Student: How does a small binder cover a site where oily side chains lie among charged and hydrogen-bonding groups, without stranding a charge away from water? The target is low molecular weight phosphotyrosine protein phosphatase, and the design is an 87-residue minibinder.

Target sequence: MTEAGSKSVLFVCIGNICRSPIAEAVFRKLVTDENVSDNWAIDSSAVSDWNVGRPPDPRAVSCLRNHGISTAHTARQIIREDFATFDYILCMYESNLRDLNRKSNQVKNCIVKIELLGSYDP

Starting binder: SRRRRELDAQLDKVEDVVEIDSPEAGEYAEKLLAALERNPDVIPPEAYREIRAKLKAGIAVAKTDFKTAKSYLEEAFIIIDDELFLN

A model of the two together, with the target as the first chain:
Amino acid sequence: MTEAGSKSVLFVCIGNICRSPIAEAVFRKLVTDENVSDNWAIDSSAVSDWNVGRPPDPRAVSCLRNHGISTAHTARQIIREDFATFDYILCMYESNLRDLNRKSNQVKNCIVKIELLGSYDP
Amino acid sequence: SRRRRELDAQLDKVEDVVEIDSPEAGEYAEKLLAALERNPDVIPPEAYREIRAKLKAGIAVAKTDFKTAKSYLEEAFIIIDDELFLN
């Protein structure tokens, strides 16, 4: 993880091989295109440990590649230190939000902002 | 579609169970399996077979090894969730 000068974000989904690696890769490309990548520490992780050590789903890789975006992530489970080191944790489901908020309450002086990445999309 | 929404609704119920470490994993695995079987064309055939096998395995051990049953339910949940997103 490259240490950013001012901001950090962790994308979280359940398995860390599909939604959150995509979000990470897309966000990294956006900040790179804006020439501010040195200001950001960007990572993704999973709620579950089932996929730990696996690369992203091949269909997710193909989708990103079709948009000119590469990814080289290895699935990992979220750890207690993540709540103390990231400014933002962005998750995909309300159940993840509830779980992550519960876990963050167990970390003293935790200032991380935990939010849903997207709202309802009809 | 209505069939997709029914599966999503059952997935939401399982999501809470998996997160909270519930000893009722077998019951939720049965409900999710029923929803999957009522909506067989929402999920690609290869994933459908894997999901079904995992749910059946979880149900089979639910009364004697709820931790393993929970693991099977969680694995099935992850596959379904990813398939619904990717398709």

Tutor: Each side chain has to suit its own patch. Every structure and outcome here is computed, with nothing measured in a laboratory. We compare each round with the template, meaning the best design so far.

Student: What does F77→A do, in the binder's fourth helix?

Tutor: It ranks worse, so F77 stays. Neither version settles reliably on the target, so contacts cannot explain the result, though alanine does give up a large hydrophobic surface.

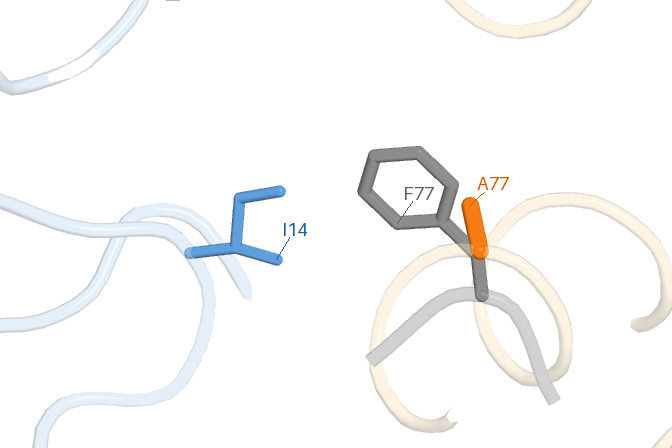
F77→A beside target I14, with the old side chain gray, the new one orange and target residues blue. Only one of the repeated predictions is pictured each time, with dashes for its possible hydrogen bonds; some don't hold up in repeat predictions, and the text doesn't count them.

Student: What about E15→Q in the first helix, together with D82→T in the fourth?

Tutor: The pair ranks far better and becomes the template. The previously uncertain binder now has a defined placement: Q15 rests against target I14 and hydrogen-bonds to target N96, while T82 touches target C18. Neutral side chains are probably cheaper to bury here than carboxylates, but neither change can be credited alone.

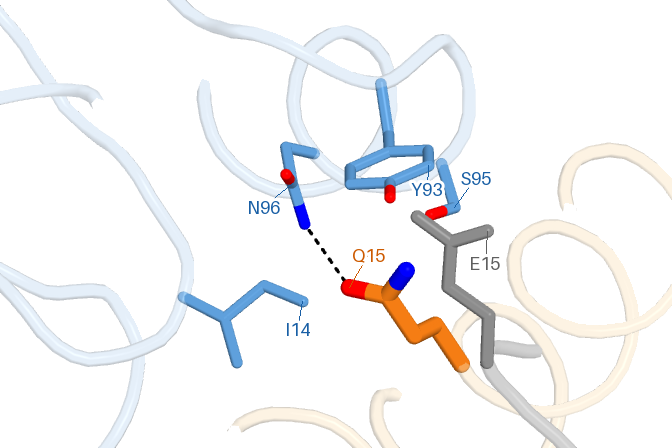
E15→Q with target I14, Y93, S95 and N96.

Student: And E83→F, in the fourth helix?

Tutor: It is far inferior by the score and is dropped. Binder E83 forms a salt bridge with target R59. Phenylalanine cannot pair with that charge, which may be why the binder's placement becomes uncertain.

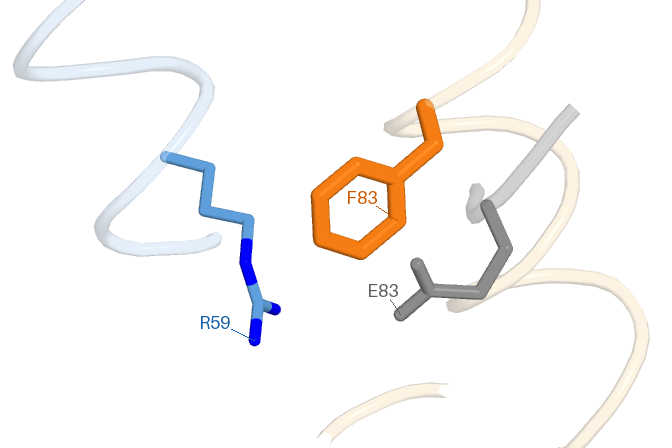
E83→F beside target R59.

Student: Suppose that helix takes E74→V and I78→V together.

Tutor: They are predicted to be very damaging, and the template stands. Binder E74 hydrogen-bonds to target S48, although it lies near the like charge of target D49. Binder I78 nestles among target loop residues I14, G15, I17 and W50. With both valines, no dependable arrangement emerges. The lost hydrogen bond, the shorter hydrophobic side chain or both could be responsible.

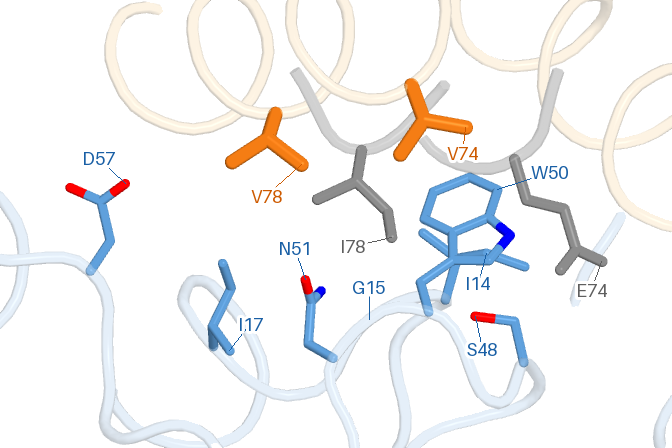
I78→V and E74→V with target I14, G15, I17, S48 and W50.

Student: How does E75→Q fare, in the same helix?

Tutor: It ranks better and is carried forward. Both side chains lie against target W50, so the contact itself does not explain the gain. A neutral amide plausibly sits more comfortably by that aromatic ring than a carboxylate does.

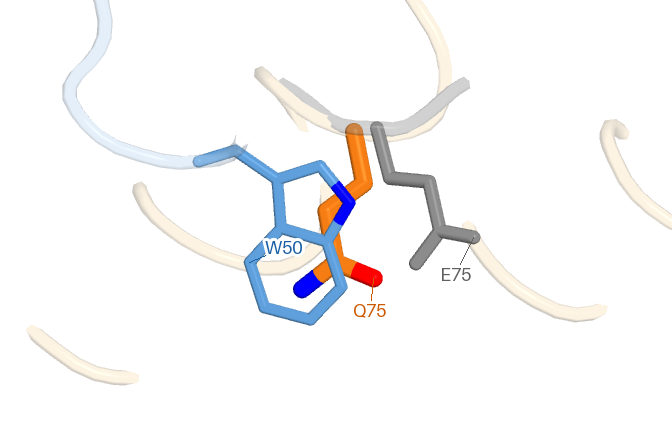
E75→Q beside target W50.

Student: What about D12→H in the first helix, with N87→W at the binder's tail?

Tutor: That ranks far worse, and neither is kept. Binder D12 touches target Y93 and E94 and hydrogen-bonds to the target's E94 and S95 backbone and S95 side chain. Histidine keeps only the Y93 contact. Binder position 87 merely grazes target R59 either way. Elsewhere, binder D16 loses its packing against target S95 and binder E74 leaves target S48, while binder L86 gains target A60. The missing hydrogen bonds are a likely cause, but the two changes are not separated.

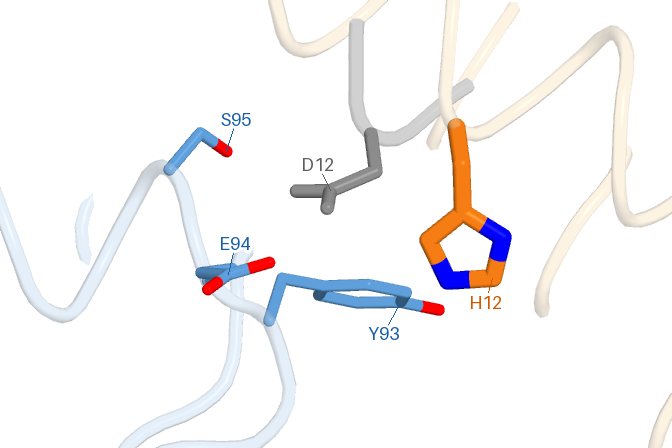
D12→H with target Y93, E94 and S95.

Student: And E19→A, in the first helix?

Tutor: It is superior by the score and joins the template. Binder E19 lies against target D99, putting negative charges close together. Alanine keeps the contact and presumably relieves the repulsion.

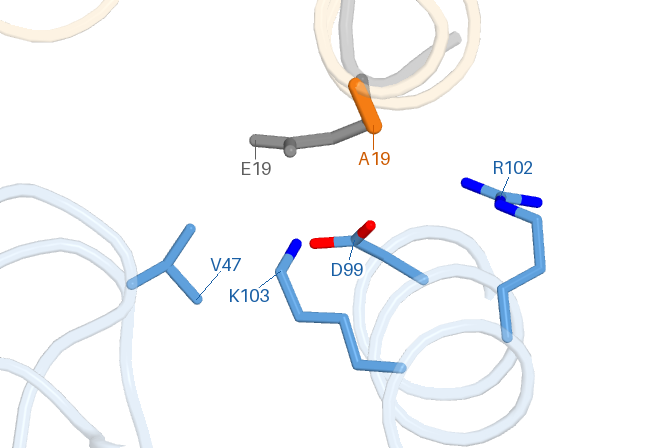
E19→A with target V47, D99, R102 and K103.

Student: What happens with E74→N and L86→E, both in the fourth helix?

Tutor: The variant ranks far worse and is set aside. In the template, E74 hydrogen-bonds to target S48 and L86 leans on target C18 and R59, whereas the variant cannot be placed with confidence. Putting a charge where leucine packs may be costly even near an arginine, though the shorter asparagine could also contribute.

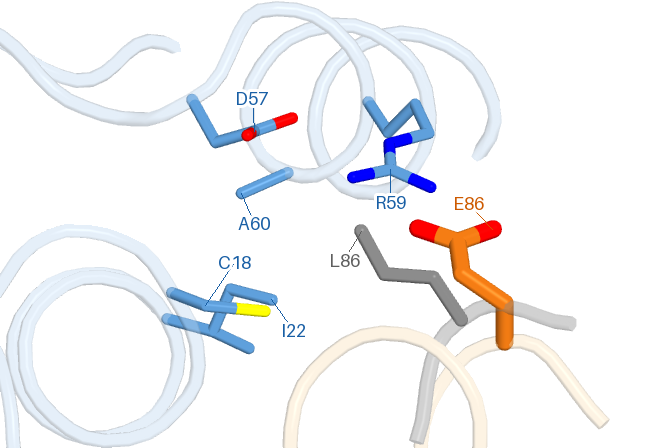
L86→E with target C18, I22, D57, R59 and A60.

Student: What does Q75→E do?

Tutor: It ranks worse, so Q75 stays. The contact with target W50 persists, and this reversal agrees with the earlier round in favoring the neutral side chain there.

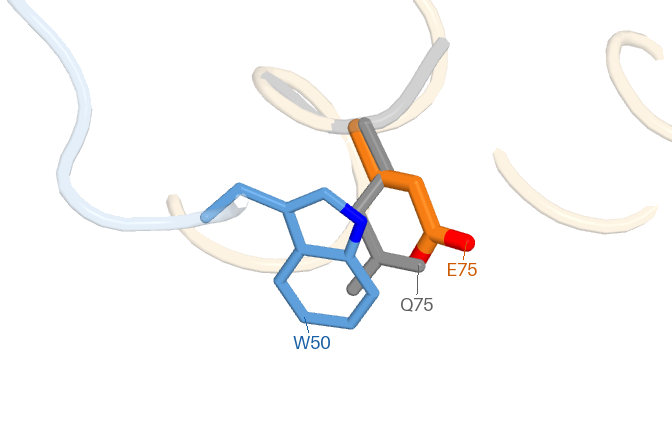
Q75→E beside target W50.

Student: How about D81→W, in the fourth helix?

Tutor: It is predicted to be severely damaging, so D81 remains. The aspartate fits against target I14, makes a salt bridge with target R19 and hydrogen-bonds to target Y93. With tryptophan, the binder has no reliable position. The ring removes the charge pairing and is probably too bulky as well.

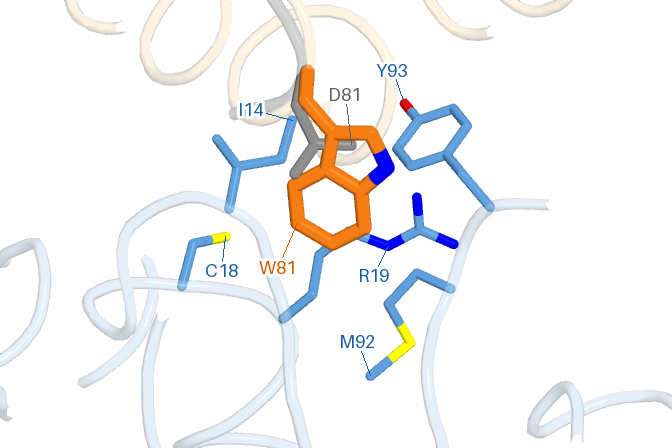
D81→W, with the variant laid onto the earlier design's pose, among target I14, C18, R19, M92 and Y93.

Student: And D16→E, in the first helix?

Tutor: It ranks about the same, and the template keeps D16. Aspartate touches target S95 and pairs with target R98. The longer glutamate gives up S95 and pairs with both R98 and R102 of the target. An added salt bridge need not bring a net gain.

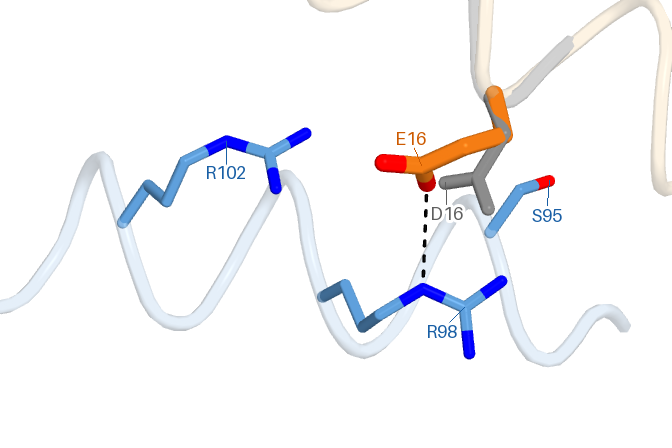
D16→E with target S95, R98 and R102.

Student: What about E83→W?

Tutor: It is inferior by the score and is not adopted. Tryptophan lies against target R59 in place of the salt bridge, and binder L86 picks up target A60. Since phenylalanine also loses here, and more heavily, this arginine seems better served by an opposite charge than by a ring.

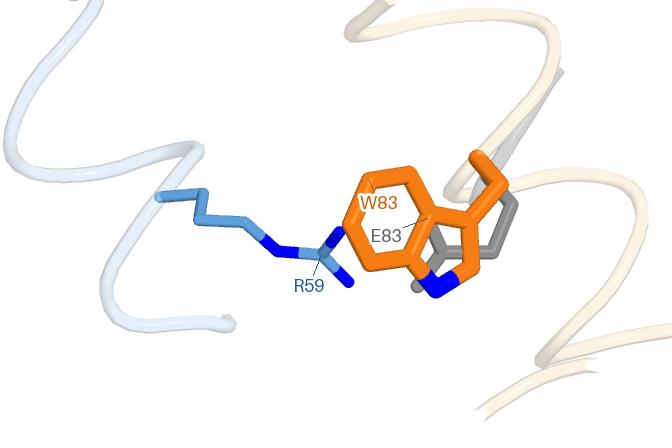
E83→W beside target R59.

Student: How does D12→N compare?

Tutor: It is predicted to be tolerated, ranking about level, so D12 stays. Asparagine preserves the contacts with target Y93 and S95, hydrogen bonds included, and adds a bond to the target's E94 backbone. Binder Q15 gains a hydrogen bond to target S95, while binder D81 loses touch with target I14. The charge at binder position 12 appears dispensable.

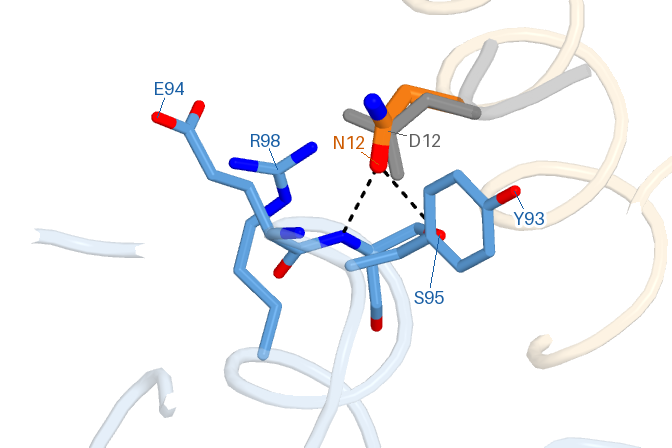
D12→N with target Y93, E94, S95 and R98.

Student: And L11→A, next door?

Tutor: That ranks worse, and leucine is retained. Binder L11 rests on target Y93, while alanine makes no lasting contact, and binder I78 also loses target I17. Leucine's reach may help seat both helices.

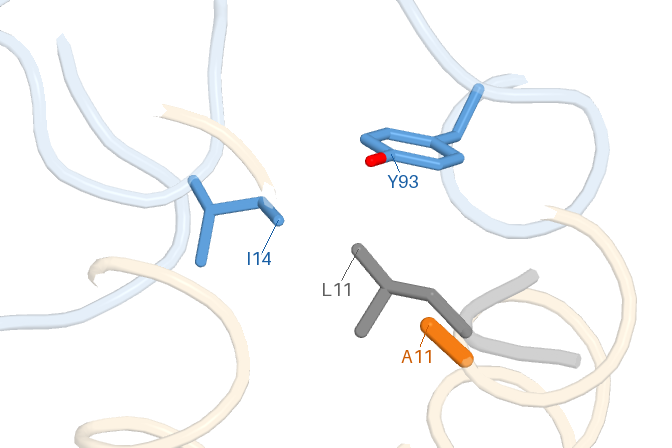
L11→A with target I14 and Y93.

Student: What does E74→F do?

Tutor: The ranking is essentially unchanged, so E74 stays. Phenylalanine trades the hydrogen bond to target S48 for packing against target I14, V47 and S48, and binder D12 comes near the like charge of target E94. That bond thus seems replaceable, which cautions against blaming its loss alone for the earlier paired changes at binder position 74.

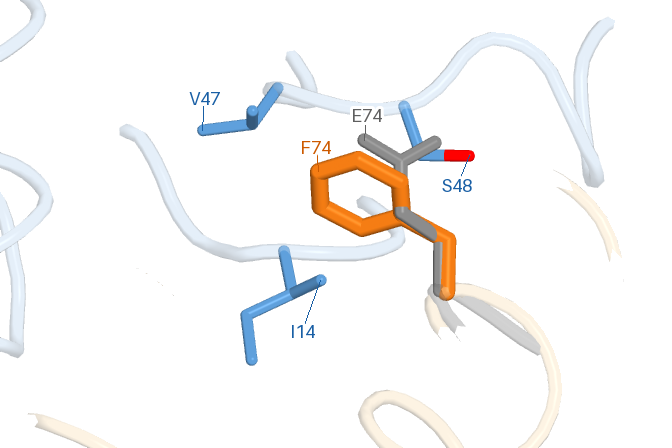
E74→F with target I14, V47 and S48.

Student: And D12→G?

Tutor: It is predicted to be damaging and is left out. Glycine only brushes target S95, losing the hydrogen bonds there and the contact with target Y93. Taken with asparagine and histidine, this suggests a need for a compact hydrogen-bonding side chain. Glycine may also loosen the helix.

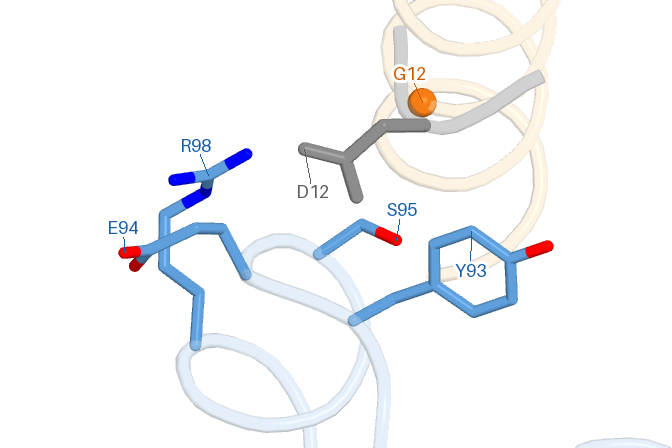
D12→G with target Y93, E94, S95 and R98.

Student: Which design comes out best overall?

Tutor: The template carrying E15→Q, E19→A, E75→Q and D82→T. It ranks far better than the start, and its interface is predicted with confidence.

Final binder: SRRRRELDAQLDKVQDVVAIDSPEAGEYAEKLLAALERNPDVIPPEAYREIRAKLKAGIAVAKTDFKTAKSYLEQAFIIIDTELFLN

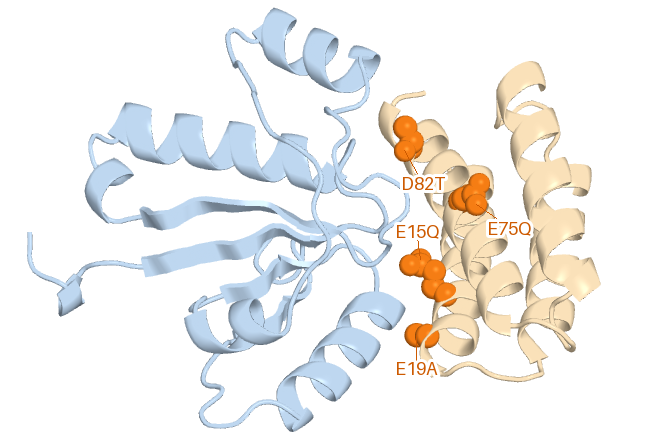
The whole final complex, with the target pale blue, the binder pale orange and side chains that differ from the start as orange spheres.

Student: So what does this target want from a binder?

Tutor: The predictions favor hydrophobic packing, with binder F77 and I78 on the target loop around I14, binder L11 on target Y93, and binder F85 and L86 by target C18. The evidence for I78 and L86 comes from paired changes, and that for F85 from contacts alone.

They favor acids facing arginines: binder D81 with target R19, binder E83 with target R59, and either acid at binder position 16 with target R98. Binder position 12 suits aspartate or asparagine for hydrogen bonding around target S95, while position 74 accepts glutamate or phenylalanine.

Elsewhere they favor neutral residues: binder Q75 by target W50, binder A19 by target D99 and, as a pair, binder Q15 and T82 by target I14 and C18. They count against acids on those patches, rings in place of the salt bridges at binder positions 81 and 83, and trimming away the side chains at binder positions 11, 12 and 77.